A histidine lies on a strand of the target, a YokE-like PH domain-containing protein from Bacillota, with a tyrosine and an aspartate close by on the same sheet. The binder is a nanobody modelled against this surface. Every structure and binding effect described here is inferred by computation, and none has been measured.

Target sequence: MSLIAQHPYIKIERKVTSIEQYDIEHQRVIYLYTDKVVTQNRVFPMDDVMDFSFRKIADKGGILYLHTLKGVYTYTVKSSPEAFISAYRAYFK

Starting nanobody: QVQLVESGGGLVQPGGSLRLSCAASGFTFSTSLMTWVRQAPGKGPEWIAVIHGDGSTFRTDSTKGRFTISRDNAKNTLYLQMTSLKPEDTALYYCAKVLEGDDDGPKYYRGPGTQVTVSS

Here is the predicted structure of the unmutated complex.
């Protein structure tokens, strides 16, 4: 198996107390291999992966969507994942 | 408060057509990723199709061109056009808003569903 591409994403954990609320950002990476996609807590065999898409929400960031046979997984990204998506499509489409 | 109300289900003969509708309120529909999911008796949920706010779509191959997801952002309404219906399409059909997910898996807010029964 060979690593084709990777892209950073974040997980936001909201903390709420009686006097304030605030967010904690966890830094994570999605990896594209020849046979699988790997995230912090999941491994997606390539046979389950249908495509990726991106919805821009902020100046450079937004939501990366992973479309699988079992549903849609979402990843908050702070930079455009277009190079990651292009690598996927060049290799598998 | 997010509300999704499906309609348009019913009894239909094999080969028939139905158009399901989903009225949405309580959130910004035009920018939300929306989906249809179905659940047949005794089976797990089956993901059918998704549609982005700009109208781009992704769908499973299992319904191969027979089902078309669409949206009308001015009316806050999601649609599923079903054609060439088969008995195996009999299921409870849910409209759902895809929530921002994470590594724990996909998260949805869904409506109560509308029953589609394909039988002669």
């Amino acid at each position: 198996m060979s690593l084709i591409a990777q892209h950073p994403y974040i997980k936001i954990e909201r903390k709420v107390t009686s006097i304030e609320q605030y967010d904690i950002e966890h830094q994570r990476v999605i990896y594209l291999y020849t046979d699988k996609v790997v995230t912090q807590n999941r491994v997606f065999p390539m046979d389950d992966v249908m495509d990726f898409s991106f919805r821009k929400i902020a100046d450079k960031g937004g939501i990366l969507y992973l479309h699988t046979l079992k549903g849609v997984y979402t990843y908050t990204v702070k930079s455009s994942p277009e190079a990651f998506i292009s690598a996927y499509r060049a290799y598998f489409k | 408060q997010v509300q999704l109300v499906e309609s348009g289900g019913g009894l239909v003969q094999p080969g028939g057509s139905l158009r399901l509708s989903c009225a949405a309120s309580g959130f910004t529909f035009s920018t939300s990723l929306m989906t249809w999911v179905r659940q047949a008796p005794g089976k797990g949920p089956e993901w059918i199709a998704v549609i982005h706010g700009d109208g781009s779509t992704f769908r499973t191959d299992s319904t191969k061109g027979r089902f078309t997801i669409s949206r009308d952002n001015a009316k806050n309404t999601l649609y599923l056009q079903m054609t060439s219906l088969k008995p195996e399409d009999t299921a409870l059909y849910y409209c759902a808003k895809v929530l921002e997910g994470d590594d724990d898996g996909p998260k949805y807010y869904r409506g109560p569903g509308t029953q589609v029964t394909v039988s002669s």

Numbering runs sequentially along each chain, without an antibody scheme. The histidine, target His67, meets binder Val50 and Phe58 in CDR2, while CDR3 reaches target Lys11, Arg28 and Thr74. Each variant is built from and compared with the current lead, initially the starting nanobody.

The first variant combines S32Y in CDR1 with P106W in CDR3. Ser32 has no stable partner, and Pro106 rests against target Tyr73. Predicted affinity decreases, and the swaps are dropped. The complex cannot be modelled reliably, so contacts offer no explanation.

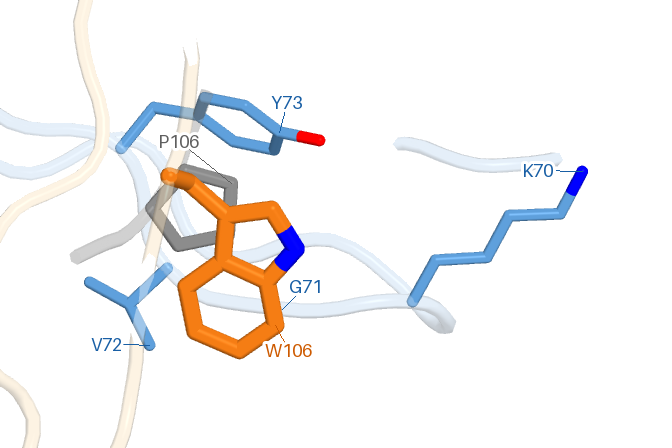
P106W beside target Lys70, Gly71, Val72 and Tyr73, with the old side chain gray, the new one orange and target residues blue. These views use one predicted model apiece and draw its polar contacts as dashes; the text counts only contacts that most of the models share.

Next come L33W in CDR1 and H52Y in CDR2. Both original residues lie against target Tyr65, and His52 also hydrogen-bonds to target Ser53. This variant ranks lower and is set aside. No dependable placement emerges, though larger rings might crowd Tyr65.

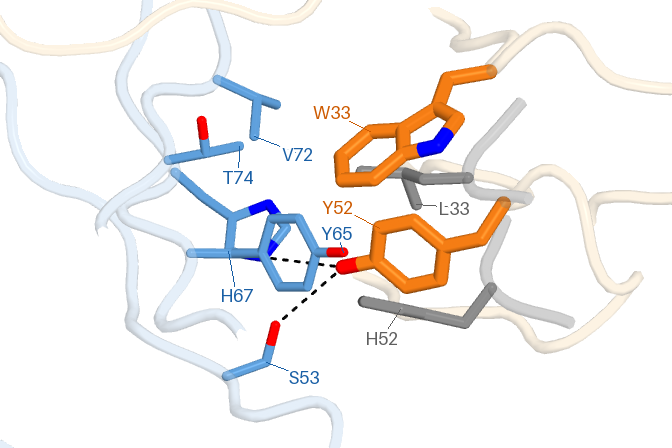
H52Y and L33W near target Ser53, Tyr65 and His67.

F58L shrinks a side chain that covers target Asp51, Ser53 and His67, while D104G alters a CDR3 residue whose backbone bonds to target Arg42. Predicted affinity is essentially unchanged, and the current lead stays. Leu58 still meets Asp51 and His67, and Gly104 only grazes the target, suggesting that neither original side chain is essential here.

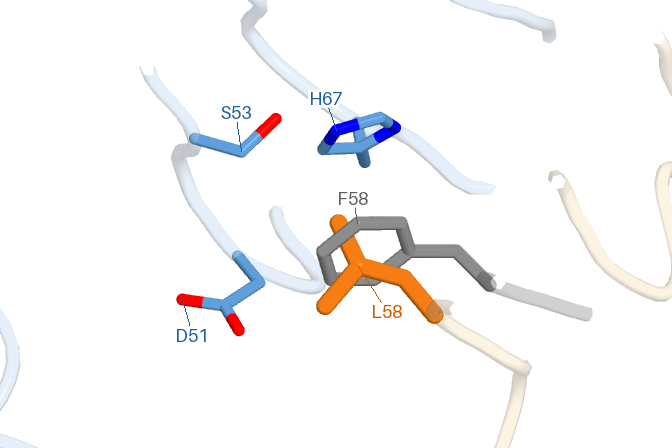
F58L with target Asp51, Ser53 and His67.

L33I and H52L revisit the pair at target Tyr65, replacing the histidine that bonds to target Ser53. The predicted effect is neutral, and neither swap is kept. Ile33 holds the Tyr65 contact, Leu52 merely brushes Ser53, and binder framework residue Trp47 trades target Met50 for Lys70. The bond to Ser53 appears dispensable.

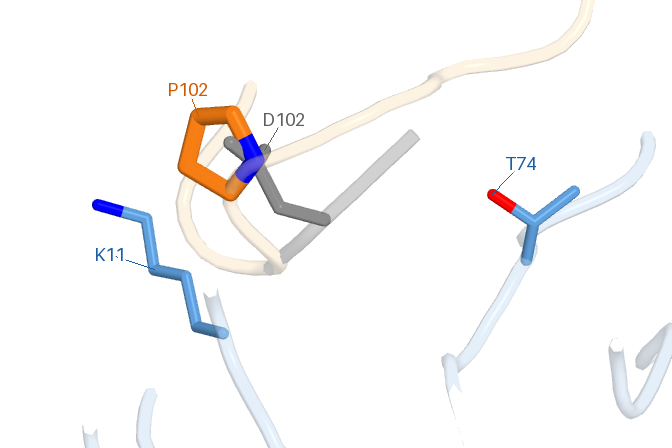
H52L and L33I among target Ser53, Tyr65, His67 and Val72.

F58T replaces the ring over target Asp51, Ser53 and His67, and E100P changes a CDR3 glutamate that skims target Ile63, Thr74 and Thr76. Predicted affinity increases, making this the current lead. Thr58 touches His67, Pro100 hardly reaches Thr74, and some contacts disappear elsewhere, including binder Trp47 with target Met50. The contacts do not explain the gain. Proline may restrict the loop to a useful shape, but neither swap is tested alone.

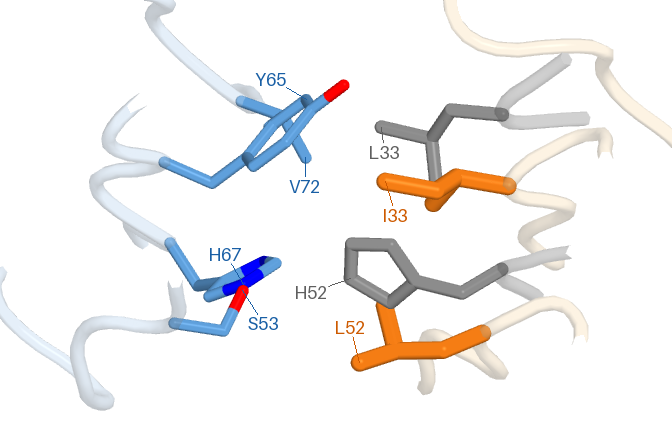
__



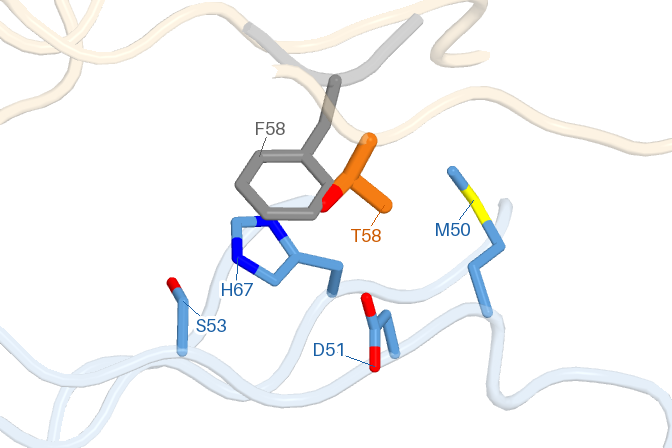
F58T beside target Met50, Asp51, Ser53 and His67.

In CDR3, G101N and D102W replace a glycine whose backbone bonds to target Thr74 and an aspartate that forms a salt bridge with target Lys11. The variant is predicted to bind more tightly, and both swaps carry forward. Asn101 bonds to the backbone of target Val72 and Thr74 and leans on Tyr73. Trp102 bonds to target Lys11 and Thr76, the backbones of binder residues 102 and 103 pair with that of Thr74, and Asp103 gains a salt bridge to target Arg42. Closer pairing with the strand may outweigh the lost Lys11 salt bridge.

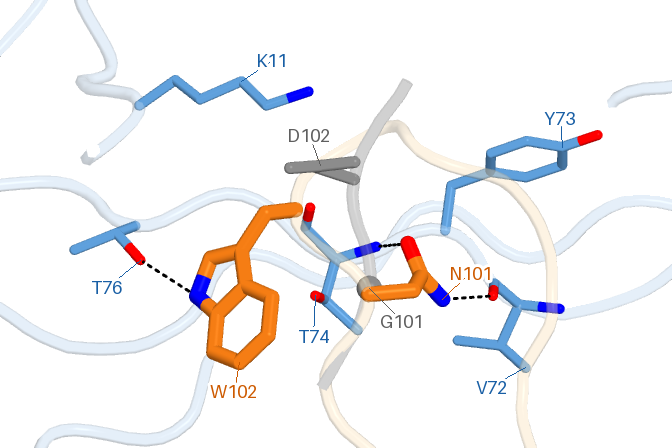
D102W and G101N with target Lys11, Val72, Tyr73, Thr74 and Thr76.

T58F and N101G restore starting residues, removing the threonine at target Asp51 and His67 and the asparagine along target Val72 to Thr74. The predicted effect is strongly negative, so the current lead stands. Phe58 has the same partners as the threonine, but Gly101 keeps only its backbone bond. Binder Asp103 loses its pairing with Thr74 and moves its salt bridge from target Arg42 to Arg28. In this background, the asparagine may help seat the loop.

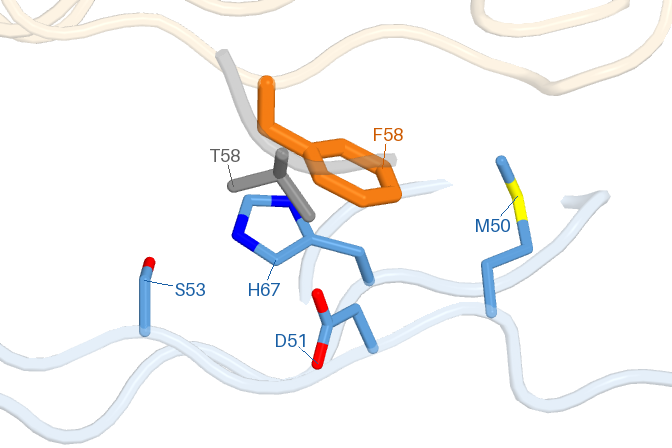
T58F near target Met50, Asp51, Ser53 and His67.

T58K puts a positive charge where threonine meets target Asp51 and His67, and P106G removes the proline resting on target Gly71 and Tyr73. The variant ranks far lower and is discarded. It has no reliable binding geometry. Glycine could loosen CDR3, and any attraction between lysine and Asp51 is evidently insufficient to rescue the pair.

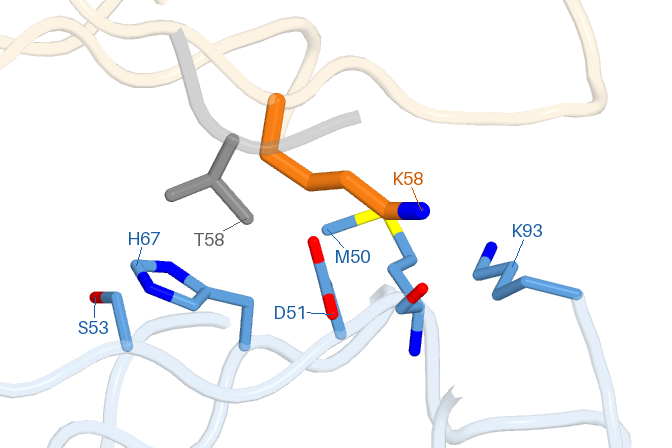
T58K laid onto the earlier design's pose, with target Met50, Asp51, His67 and Lys93.

L33A trims the leucine against target Tyr65, while W102D returns aspartate to a position bonded to target Lys11, Thr74 and Thr76. The predicted effect is positive, and this becomes the current lead. Ala33 still touches Tyr65, and Asp102 keeps the bonds that tryptophan made. The unchanged contacts leave the gain unexplained, although they suggest that bulk is unnecessary at either position.

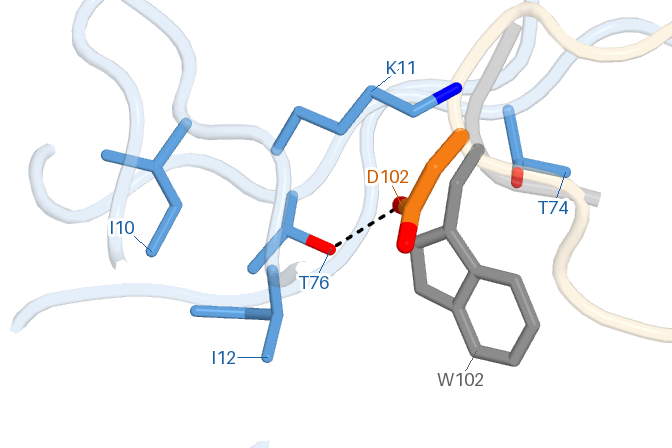
W102D beside target Lys11, Thr74 and Thr76.

P100N and N101S exchange the proline that skims target Ile63 and Thr74 and the asparagine lying along target Val72 to Thr74. This variant is predicted to bind more weakly and is not kept. Asn100 remains peripheral, Ser101 reaches Thr74 but not Val72 or Tyr73, and binder Asp102 loses hydrogen bonds to target Lys11, Thr74 and Thr76. A more flexible or shifted loop could account for this effect on a neighbor.

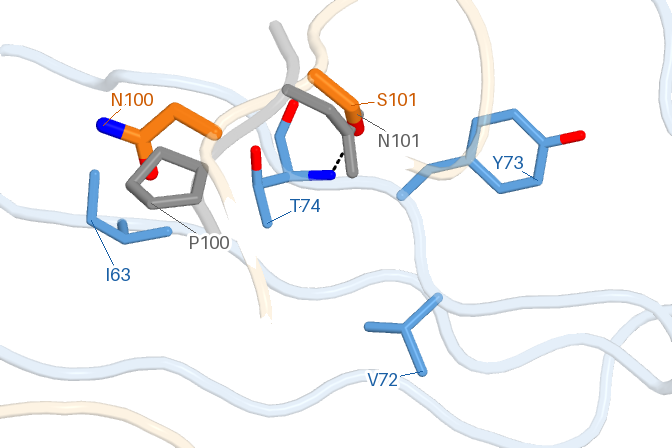
N101S and P100N with target Ile63, Val72, Tyr73 and Thr74.

T58F and N101G now recur, again replacing the threonine at target Asp51 and His67 and the asparagine along target Val72 to Thr74. The variant ranks higher and takes over as the current lead. Gly101 keeps its backbone bond to Thr74, and Phe58 now reaches target Met50 as well. Binder Trp47 gains packing against target Met50 and Leu69, binder Val50 shifts from His67 to Val72, and hydrogen bonds to target Lys70 and Ser53 are lost.

The same swaps were strongly unfavorable with Leu33 and Trp102 in the binder. The smaller Ala33 and Asp102 may allow it to settle into better hydrophobic packing. A verdict on a swap therefore belongs to the background in which it is made.

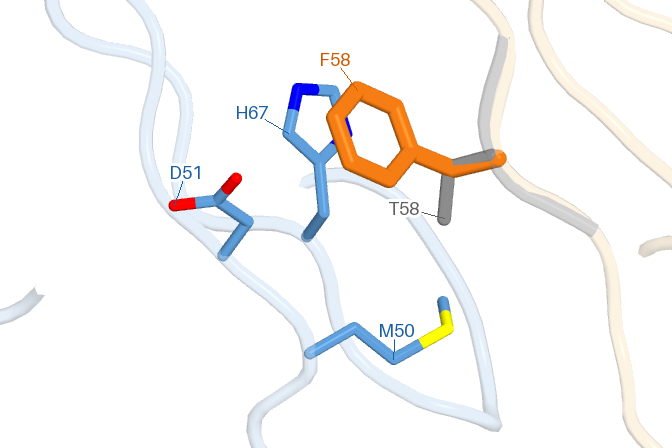
T58F with the old binder laid onto the new pose, beside target Met50, Asp51 and His67.

L99F enlarges a CDR3 residue that just reaches target Thr74, and P106N replaces the proline on target Tyr73. Predicted affinity decreases sharply, and both swaps are dropped. No trustworthy complex is available to show why. Every variant lacking Pro106 has fared worse, which hints that its rigid ring matters, although each carries another swap.

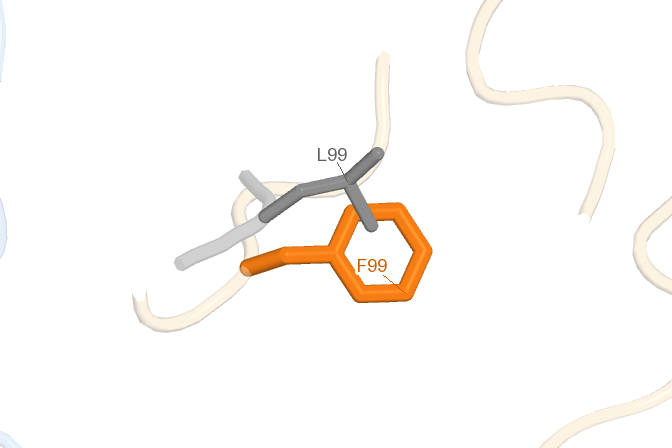
L99F laid onto the earlier design's pose, with no target residue close enough to draw.

G101E adds an acid where the binder backbone bonds to target Thr74. Alongside it, D103A removes an aspartate that hydrogen-bonds to target Tyr9, forms a salt bridge with Arg28 and contacts Asn41 and Arg42. The variant ranks much lower, leaving the current lead in place. Its placement is uncertain, but alanine cannot supply the aspartate's polar side-chain contacts, and glutamate adds charge to an already acidic loop.

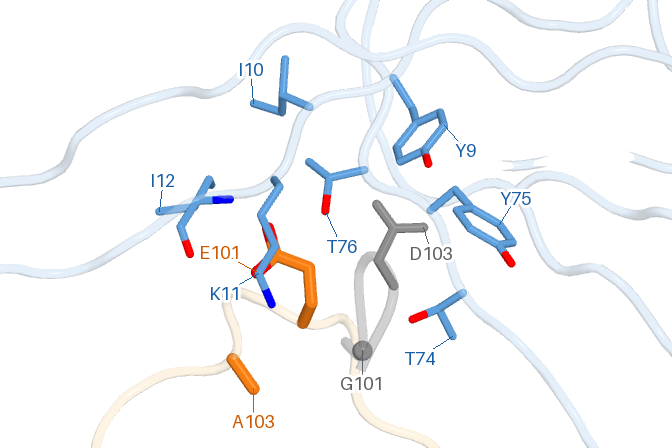
G101E and D103A laid onto the earlier design's pose, near target Tyr9, Lys11 and Thr74.

D102R reverses the charge of a residue touching target Lys11, Thr74 and Thr76, and Y108V shortens a CDR3 tyrosine that brushes target Gly71 and Val72. The predicted effect is large and negative, so neither is retained. Without a credible model of the complex, repulsion between arginine and Lys11 is only a possible cause.

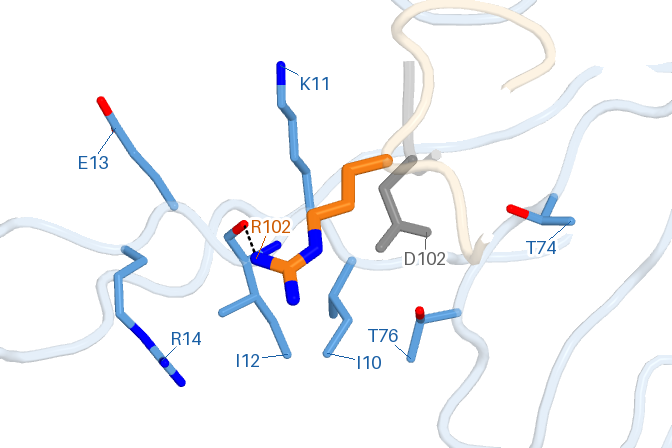
D102R among target Lys11, Glu13, Arg14, Thr74 and Thr76.

S32V changes a serine at the fringe of target Arg55, and F58H replaces the ring covering target Met50, Asp51 and His67. The variant is predicted to bind far more weakly and is set aside. Val32 finds no lasting partner, and His58 keeps Asp51 and His67 but loses Met50. Bonds from binder Thr60 to target Leu69 and from binder Asp103 to target Asn41 also disappear. A more polar ring may suit this lead's hydrophobic packing poorly, though the valine could contribute too.

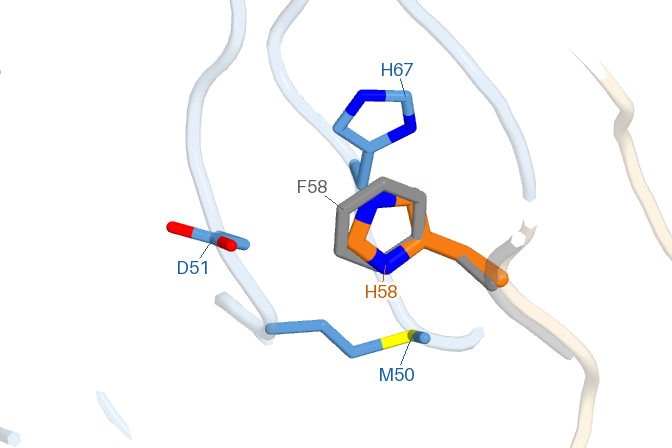
F58H with target Met50, Asp51 and His67.

The best design overall is the one produced by the second use of T58F and N101G: QVQLVESGGGLVQPGGSLRLSCAASGFTFSTSAMTWVRQAPGKGPEWIAVIHGDGSTFRTDSTKGRFTISRDNAKNTLYLQMTSLKPEDTALYYCAKVLPGDDDGPKYYRGPGTQVTVSS

It ranks far higher than the start and has a confidently predicted interface. Because the swaps at 58, 101 and 102 are all reversed, it differs from the start only by L33A and E100P, whose separate contributions are unknown.

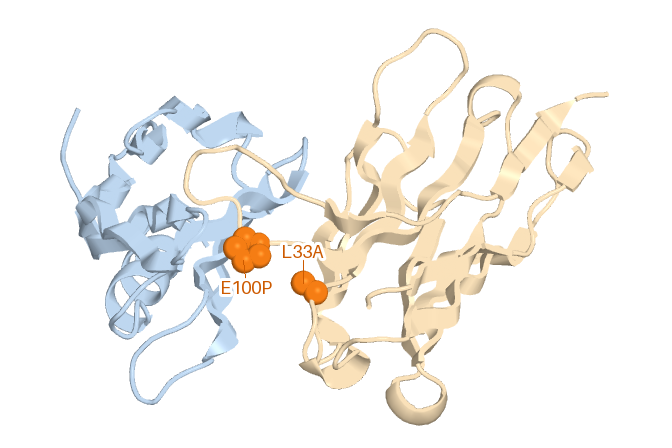
The whole final complex, with the target pale blue, the binder pale orange and the side chains that differ from the start as orange spheres.

Against this target, the predictions favor a binder that combines hydrophobic packing with an acidic CDR3. Binder Trp47, Val50 and Phe58 cover the patch formed by target Met50, His67, Leu69 and Val72, while a small Ala33 and His52 meet target Tyr65. In the binder's loop, Pro100 precedes Gly101 and Asp102, whose backbones bond to target Thr74. Asp102 and Asp104 face target Lys11, and Asp103 engages target Tyr9 and Arg28.

The predictions also favor keeping Pro106 against target Tyr73, and judging binder positions 58 and 101 together with 33 and 102. On the evidence of paired swaps, they disfavor large aromatics at both 33 and 52, lysine or histidine at 58, arginine at 102, and glutamate at 101 combined with loss of the acid at 103.